# Side-chain requirements of a helical minibinder against a peroxiredoxin

The target is a thioredoxin-dependent peroxiredoxin, an enzyme that reduces peroxides. The site considered here comprises a helix and neighbouring loops, where exposed phenylalanines lie among polar and charged residues.

Target sequence: MEGCLRVGQDAPDFMATAVYDQEFKTIKLSDYAGSKYVVLFFYPLDFTFVCPTEITAFSDRYEDFAALETEILGVSVDSEFSHLAWIQTERKSGGVGDLAYPLVSDIKKEISTAYNVLDPDAGVALRGLFIIDKEGVIQYATINNLSFGRNVDETLRTLQAIQYVQSHPDEVCPAGWQPGDKTMTPDPVKSKEFFAEV

Starting minibinder, 76 residues: SLEMFDIFVEAIEIMLKQNPDEDDYLEEVIRMAEFFKEILDEVDEDDEDYEYAKEMKEMLEAIEEKAEEYLEENNQ

Co-folded model of the target and the binder:
């Protein structure tokens, strides 16, 4: 309703406690503006079965995001104490182990509400994922229902498409674009060059 | 594995101790304690870990009761 979030809008800012490197830290989203892209993703709860597969997959691929000047932040309605316990628990025992990126506590549910991913009946976040550029603007958003996770490769592909078109403002990435593929110029004459090679 | 219960119990004990007047945290303590007690209920009497699971459930019950006590006090 109000707070209907749209791609192209400024990402709602927040300041919250997060867990990183076995410590509690304060994270303010707007601190990344000017320096990094942010992959901000939400998940329902610590200590469940679907969530660890996404959490660990993003951690295992963290270096690919770091190489693209991108930070990752995971958000759930759990407390920072739950997050700490979860990263201190081995993957084989139901935890996620040490992570390459912070887990943010949304205990008051204000962040999930601002991003319109809070399920008000269940009181947990849906599986939202947002890519926020260096100007703090949302460039990409998906929201999955609770029973299926997201694809890290698709997140990386989309991130690279965003970065490419921001550095090449006269070009667009066509459907299914992979890094290194051809692009097109949105102009009647020049676009014919692209389609002639299809 | 039962290894995560030592880590978990320590976490909710700390959470409870540091946040006795924060209803959101107290509600999470209760929910976490209930969740892990349900997992521990799956440990059979014949399992070598049964006595450990029983002790952990007793600790979780005590923590939960204290959190409920604080919630009542905060709402008076």
């Amino acid at each position: 309703m109000e707070g209907c979030l749209r791609v192209g809008q400024d990402a709602p800012d927040f300041m919250a406690t997060a867990v990183y490197d076995q410590e509690f830290k304060t994270i303010k989203l707007s601190d990344y503006a000017g320096s990094k892209y942010v992959v901000l993703f939400f998940y329902p709860l610590d200590f469940t079965f679907v969530c660890p597969t996404e959490i660990t997959a993003f951690s295992d691929r963290y270096e690919d995001f770091a190489a693209l000047e991108t930070e990752i932040l995971g958000v759930s309605v759990d407390s920072e104490f739950s997050h700490l316990a979860w990263i201190q628990t081995e993957r084989k025992s139901g935890g996620v182990g040490d992570l390459a990126y912070p887990l943010v506590s949304d205990i008051k549910k204000e962040i999930s509400t601002a991003y319109n991913v809070l399920d008000p009946d269940a009181g947990v976040a849906l599986r939202g994922l947002f890519i926020i550029d260096k100007e703090g603007v949302i460039q990409y958003a998906t929201i999955n229902n609770l029973s299926f996770g997201r694809n890290v490769d698709e997140t990386l592909r989309t991130l690279q498409a965003i970065q490419y078109v921001q550095s090449h403002p006269d070009e667009v990435c066509p459907a299914g674009w992979q890094p290194g593929d051809k692009t097109m110029t949105p102009d009647p004459v020049k676009s014919k060059e692209f389609f002639a090679e299809v | 594995s039962l290894e995560m219960f030592d880590i978990f119990v320590e976490a909710i004990e700390i959470m409870l101790k540091q946040n006795p007047d924060e209803d959101d945290y107290l509600e999470e303590v209760i929910r976490m304690a209930e969740f892990f007690k349900e997992i521990l209920d799956e440990v059979d009497e014949d399992d070598e870990d049964y006595e450990y699971a029983k002790e952990m459930k007793e600790m979780l019950e005590a923590i939960e009761e204290k959190a409920e006590e604080y919630l009542e006090e905060n709402n008076q």

All structures and outcomes are computed predictions of the interface, untested by experiment.

At the outset, binder helix 1 lies against target Ser79, Phe81, Ala85, Gln88 and Thr89, while helix 2 reaches target Phe47, Asp78 through Ser82, Ile107 and Lys108. Each step makes one or more substitutions in the running best binder and is judged against it.

## The two helices around target Ser79, Phe81 and Phe47

Step 1 introduces Ile12→Tyr in helix 1, where the isoleucine has no persistent contact with the target. The predicted effect is positive, and the variant becomes the running best. Tyr12 rests against target Phe81 and Ser82, and this added aromatic surface probably outweighs the packing lost at binder Met15, Gln18 and Glu28.

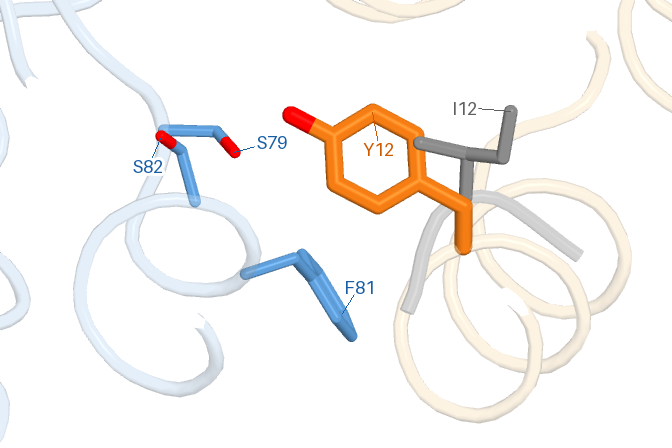
Ile12→Tyr is shown with the old side chain in gray, the new one in orange, and target Ser79, Phe81 and Ser82 in blue. Here and below, any dashes link polar atoms that lie close in one sampled model; the text counts only contacts that most of the models share.

Step 2 combines Phe8→Asp/Gln18→Asp/Glu28→Phe/Met32→Gln. In helix 1, Phe8 grazes target Ala85 and Gln18 grazes Phe81. In helix 2, Glu28 hydrogen-bonds to target Ser79 near Asp78, and Met32 lies against Phe47. The predicted effect is strongly negative, and the set is discarded. No reliable binding pose emerges; lost hydrogen bonds and lost hydrophobic surface may both contribute, but the substitutions cannot be separated.

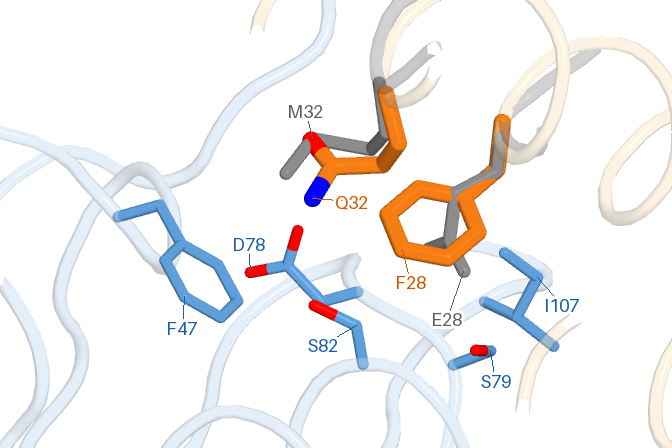
Glu28→Phe/Met32→Gln is overlaid on the earlier pose beside target Phe47, Asp78, Ser79, Ser82 and Ile107.

Step 3 makes Glu28→Gln alone, neutralising the side chain that hydrogen-bonds to target Ser79 beside the like charge of Asp78. Its predicted effect is strongly negative, so glutamate stays. Gln28 hydrogen-bonds to both target residues and touches Ile107, while binder Phe8 gains target Phe47 and binder Tyr12 loses Phe81. These mostly favourable-looking contacts do not explain so large a decline.

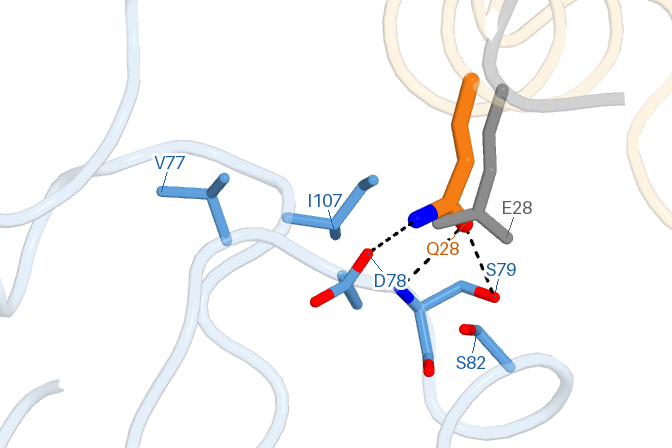
Glu28→Gln appears with target Val77, Asp78, Ser79, Ser82 and Ile107.

Step 4 alters helix 1 with Ile7→Pro/Phe8→Ala/Glu10→Gly/Met15→Gln. Beforehand, Ile7 contacts target Ala85 and Gln88, Phe8 brushes Ala85, Met15 rests on Phe81, and Glu10 has no lasting partner. Together they have a positive predicted effect, and all are carried forward.

The binder settles into a different pose. Pro7 and Ala8 meet target Phe47, Pro7 also reaches Thr89, and Gln15 hydrogen-bonds to Ser79 while lying against Phe81. Binder Glu3 gains a hydrogen bond to target Ser93, Met4 exchanges target Thr89 for Phe49, and Tyr12 loses its target contacts. Smaller side chains may let the helix approach the Phe47 loop, although no single substitution can be credited.

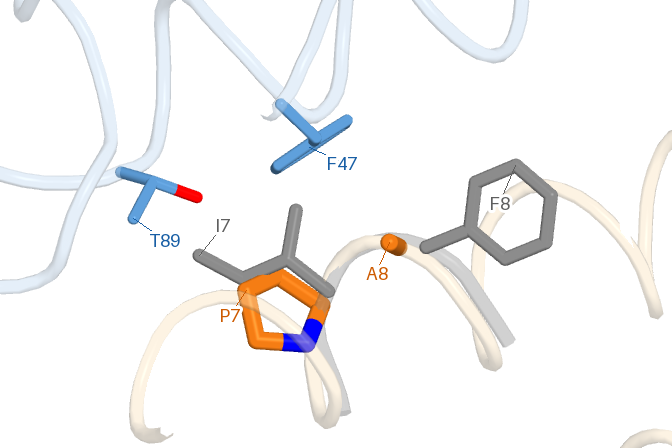
Ile7→Pro/Phe8→Ala is shown by target Phe47 and Thr89, with the old binder superimposed on the new pose.

## Helix 2 and the loops bearing target Ile107 and Leu45

Step 5 returns to Glu28→Gln. The glutamate now touches target Ile107 and remains near Asp78, but no longer hydrogen-bonds to Ser79. Here the predicted effect is positive, and Gln28 joins the running best. It contacts target Val77 and Ile107 without the repulsion from Asp78. Comparison with step 3 suggests that removing the charge pays only in a pose where the carboxylate has lost its hydrogen bonds.

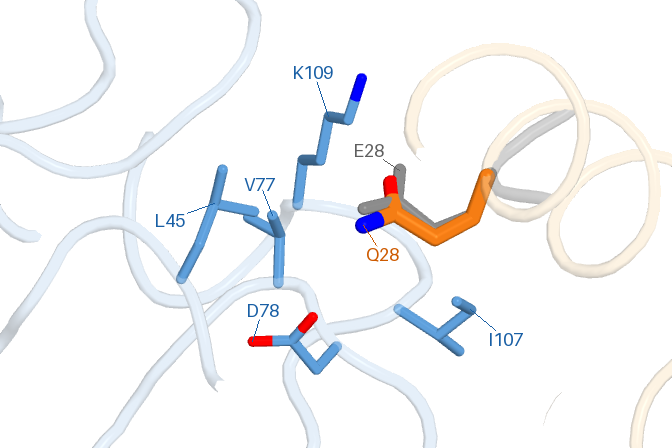
Glu28→Gln is drawn among target Leu45, Val77, Asp78, Ile107 and Lys109.

In step 6, Arg31→Met replaces an arginine that hydrogen-bonds to the backbone of target Ala122 and sits near the positive Lys109. The predicted effect is neutral, and arginine is retained. Met31 touches target Val124, and binder Gln28 gains a hydrogen bond to Asp78. These gains and the relief of repulsion may simply balance the lost backbone bond.

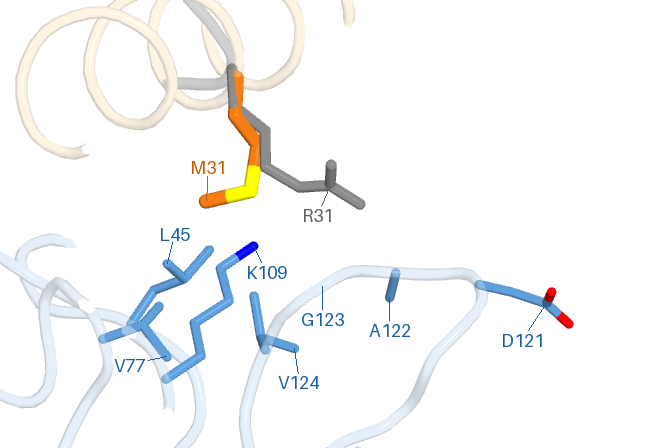
Arg31→Met is shown with nearby target residues, including Lys109, Ala122, Gly123 and Val124.

Step 7, Phe35→Tyr, adds a hydroxyl to a ring lying against target Leu45 and Thr48. With a negligible predicted effect, it is not adopted. Tyr35 keeps only Thr48, and binder Met4 loses target Phe49, but binder Arg31 gains packing and a backbone hydrogen bond at target Gly123, which perhaps compensates.

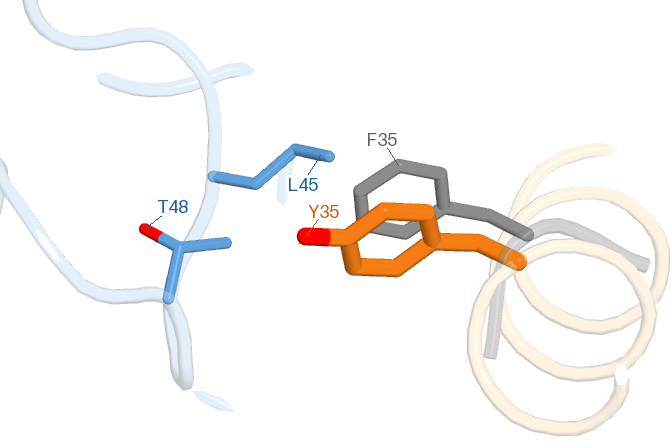
Phe35→Tyr appears beside target Leu45 and Thr48.

## Contacts with target Phe81 and Leu45

Step 8 makes Gln15→Arg in helix 1, where glutamine hydrogen-bonds to target Ser79 and lies along Phe81. The predicted effect is strongly negative, and Gln15 remains. The variant cannot be placed on the target with confidence. Since both methionine and glutamine have been accommodated here, arginine's greater length or its charge is the likely difficulty.

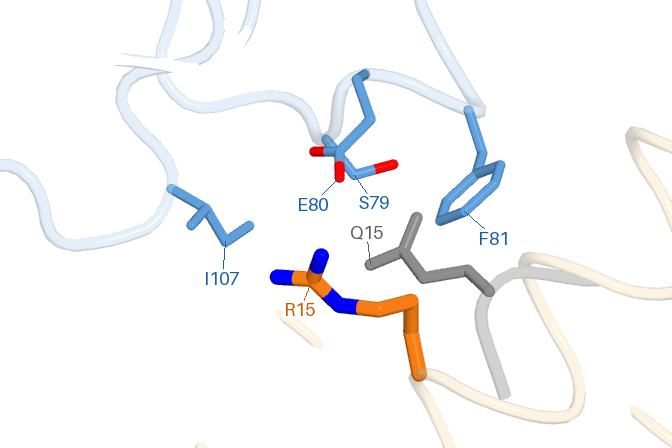
Gln15→Arg is drawn with target Ser79, Glu80, Phe81 and Ile107.

Step 9 places Met32→Pro in helix 2, removing a side chain that rests on target Leu45. The predicted effect is positive, making this the running best. Pro32 only skims Leu45. Elsewhere, binder Ser1, Met4 and Gln28 gain contacts with target Ser93, Thr48 and Asp78, respectively, while binder Glu3 loses packing against Ser93 and Asp24 loses its salt bridge to target Lys108. Proline often bends or disrupts a helix, so the benefit may come from a small adjustment in how the binder sits.

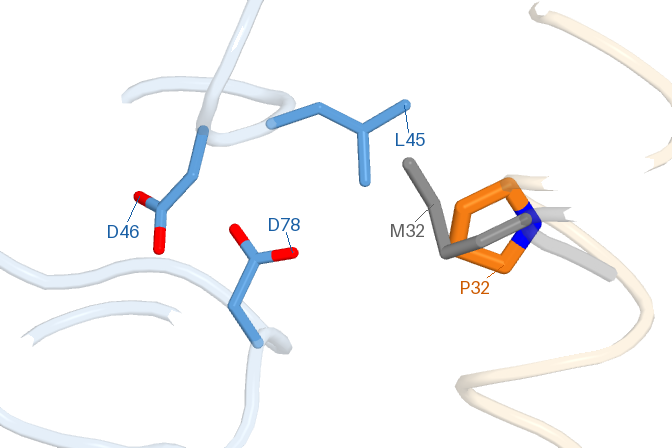
Met32→Pro is shown near target Leu45, Asp46 and Asp78.

In step 10, Gln18→Glu changes a helix 1 amide that leans on target Phe81. A large negative predicted effect follows, and the substitution is dropped. There is no dependable pose to inspect. Because the two side chains are nearly the same shape, charge is the probable cause: a carboxylate is costly to shield from water against an aromatic ring.

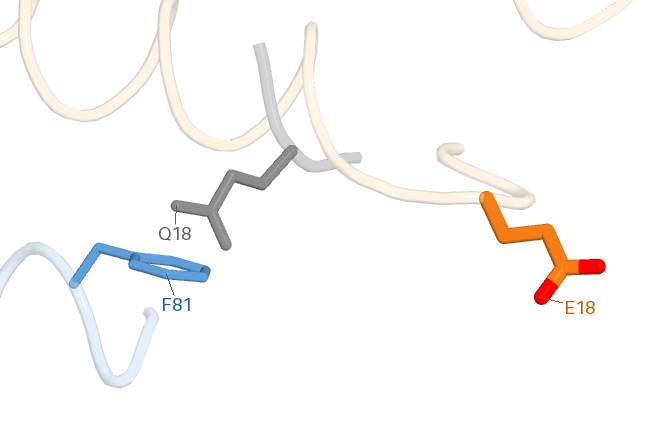
Gln18→Glu is overlaid on the earlier pose next to target Phe81.

## Helix 1 toward the amino terminus

Step 11, Ala11→Gln, enlarges a residue in light contact with target Phe81, Ser82 and Ala85. The predicted effect is sharply negative, so alanine is kept. No convincing complex is obtained, plausibly because the binder and target helices pass too closely here to admit a long polar side chain.

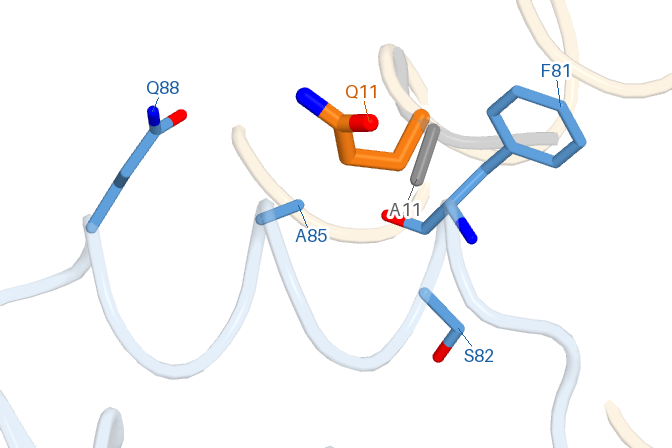
Ala11→Gln is superimposed on the earlier pose with target Phe81, Ser82, Ala85 and Gln88.

Step 12 makes Val9→Ile at a position with no regular target contact. Its predicted effect is strongly negative, and the running best stands. The binder's placement becomes uncertain, which the interface contacts do not explain; the extra carbon might disturb the binder's own packing.

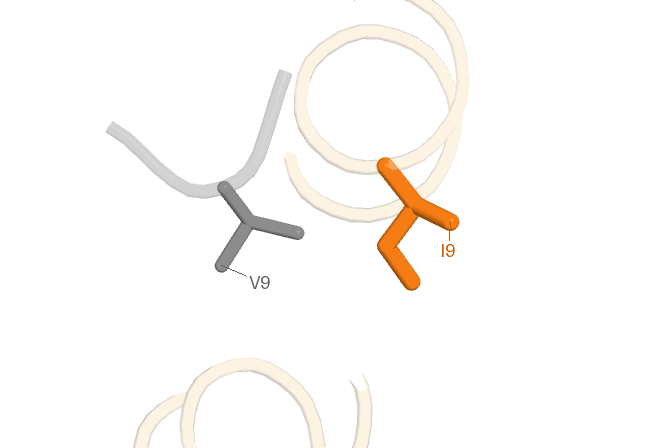
Val9→Ile is overlaid on the earlier pose, with no target residue near enough to draw.

Step 13 introduces Met4→Tyr. The methionine contacts target Phe47, Thr48, Phe49 and Gly94, and its backbone hydrogen-bonds to that of Ser93. The predicted effect is heavily negative, and Met4 is retained. The variant has no well-defined pose, suggesting that a flexible chain fits between these loops where a broad, rigid ring cannot.

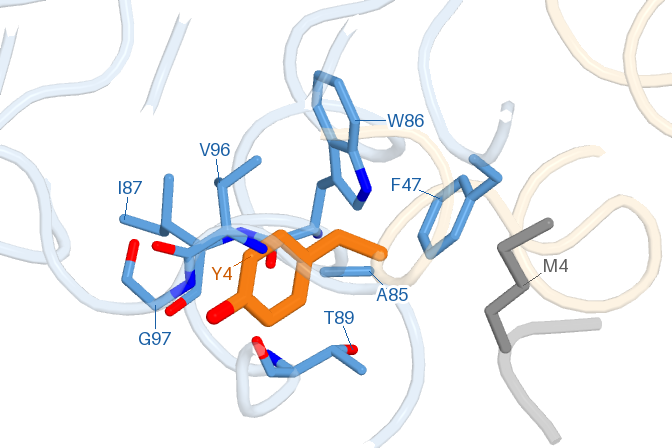
Met4→Tyr is placed on the earlier pose among target residues including Phe47, Trp86, Thr89 and Val96.

## The flanks of the interface

In step 14, Asp24→Tyr replaces a helix 2 residue that sits against target Ile107 and Lys108. The substitution has a strongly negative predicted effect and is set aside. Tyr24 keeps Ile107 but meets Lys109 in place of Lys108, and binder Phe35 loses target Leu45. A small acid probably suits this lysine-bearing loop even without a salt bridge, whereas the ring may displace the helix.

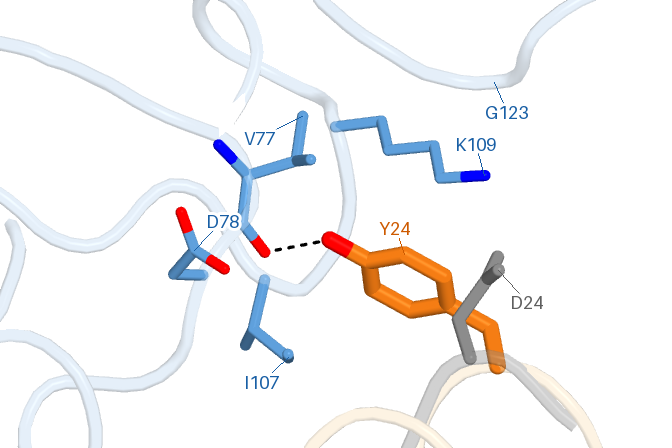
Asp24→Tyr is shown near target Val77, Asp78, Ile107, Lys109 and Gly123, with the old binder superimposed on the new pose.

Step 15 reverses a charge in helix 2 through Glu38→Lys, where glutamate makes no sustained target contact. The predicted effect is neutral, leaving the running best unchanged. Lysine likewise finds no partner, which probably explains the tolerance, although binder Ser1 loses its contact with target Ser93.

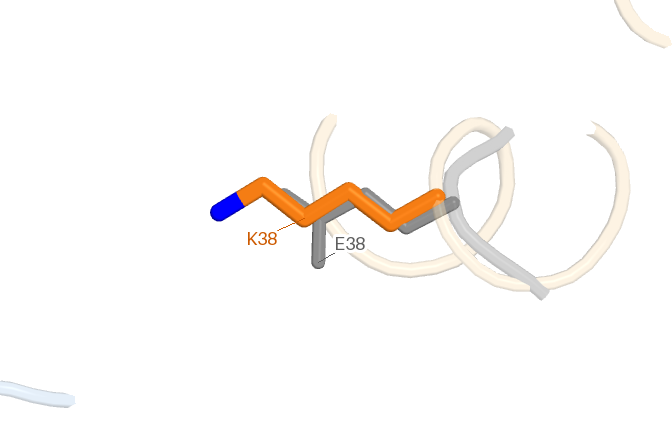
Glu38→Lys is shown without target residues, as none lies close enough.

Step 16 repeats Phe35→Tyr, now in a binder that carries Pro32 and whose Phe35 touches only target Leu45. This time the predicted effect is strongly negative, and phenylalanine stays. The binder moves, and Tyr35 has no stable target contact. Tyrosine gives up Leu45 in both backgrounds, so the hydroxyl seems ill suited to that nonpolar contact; in step 7, the retained Thr48 contact and gains elsewhere may have cushioned the loss.

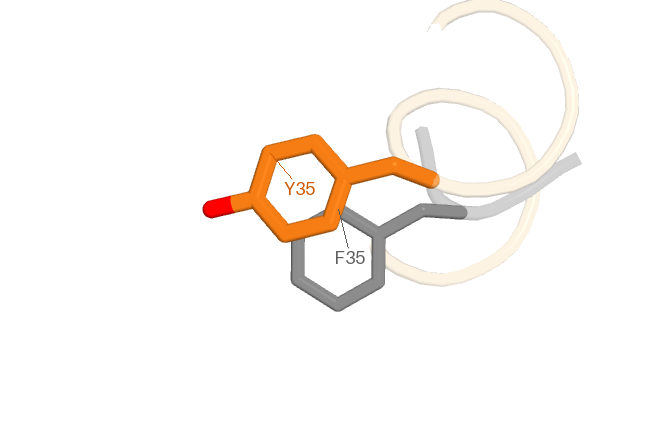
Phe35→Tyr is shown with the old binder superimposed on the new pose and no target residue within drawing range.

Step 17 makes Glu3→Arg near the start of helix 1, where glutamate just brushes target Ser93. There is essentially no predicted effect, and Glu3 is kept. Arginine touches Ser93 just as lightly, suggesting that charge matters little at this edge.

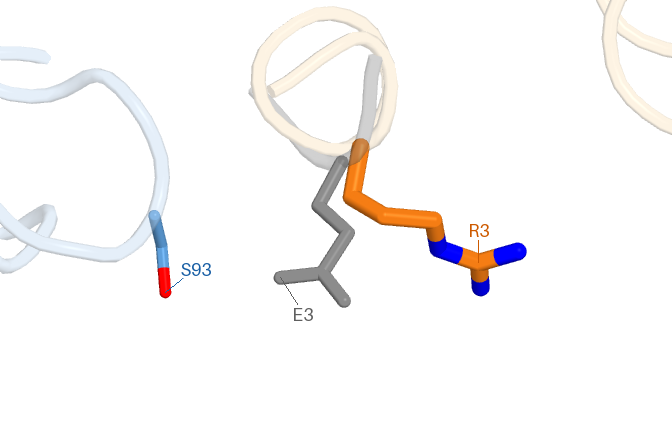
Glu3→Arg appears beside target Ser93.

## Across both helices and the connecting loop

Step 18 combines Ala8→Met/Asn19→Met/Gln28→Val/Phe36→Ile. Binder Ala8 and Phe36 both contact target Phe47, Asn19 in the loop grazes Phe81, and Gln28 lies against target Val77, Asp78 and Ile107. The joint predicted effect is strongly negative, and none is carried forward. No trustworthy pose results. Altered packing around Phe47 and the weaker helix propensity of β-branched residues are possible causes, but neither is isolated.

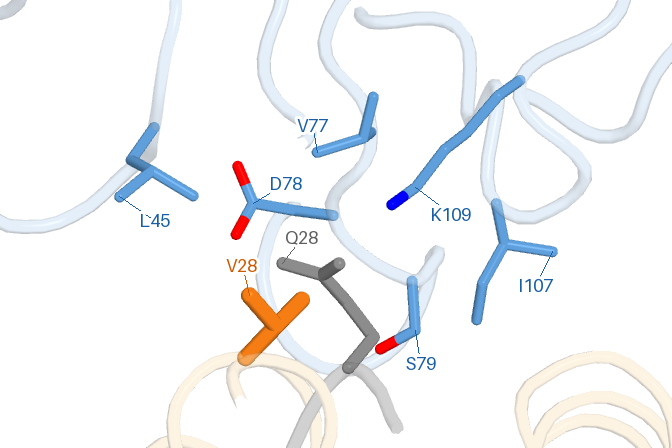
Gln28→Val is drawn with target Leu45, Val77, Asp78, Ser79, Ile107 and Lys109.

## The interface as a whole

The best design overall is that of step 9, carrying Ile7→Pro/Phe8→Ala/Glu10→Gly/Ile12→Tyr/Met15→Gln/Glu28→Gln/Met32→Pro. Relative to the start, the cumulative predicted effect is strongly positive, and the interface is modelled with confidence.

Final sequence: SLEMFDPAVGAYEIQLKQNPDEDDYLEQVIRPAEFFKEILDEVDEDDEDYEYAKEMKEMLEAIEEKAEEYLEENNQ

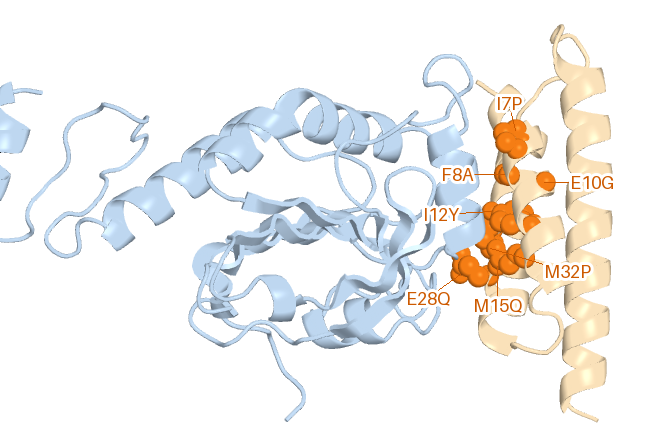
The final complex shows the target in pale blue and the binder in pale orange, with side chains that differ from the start as orange spheres.

The predictions favor a binder that covers both aromatic regions of the site. Around target Phe47 and Phe49, they favor flexible, hydrophobic Met4 and compact Pro7 and Ala8, supported by nonpolar Phe36 and Ile39, with binder Phe35 against target Leu45. Around target Phe81, they favor uncharged binder residues: Ile14, Gln18, a small Ala11, and Gln15 and Tyr25, which also hydrogen-bond to target Ser79 and Glu80, respectively. The evidence for Ile14, Tyr25 and Ile39 rests on modelled contacts alone, and positions 7, 8 and 36 change only in combinations.

Beside target Ile107, the final pose favors a small acidic Asp24 and a neutral Gln28 on the binder, with Pro32 apparently helping indirectly. Charge reversal is tolerated at peripheral binder positions 3 and 38. The predictions argue against added bulk at positions 4, 9, 11 and 24, arginine at 15, an acid at 18 and a ring hydroxyl at 35. These preferences depend on context, as positions 28 and 35 show, so a substitution merits reassessment whenever the pose or its neighbours change.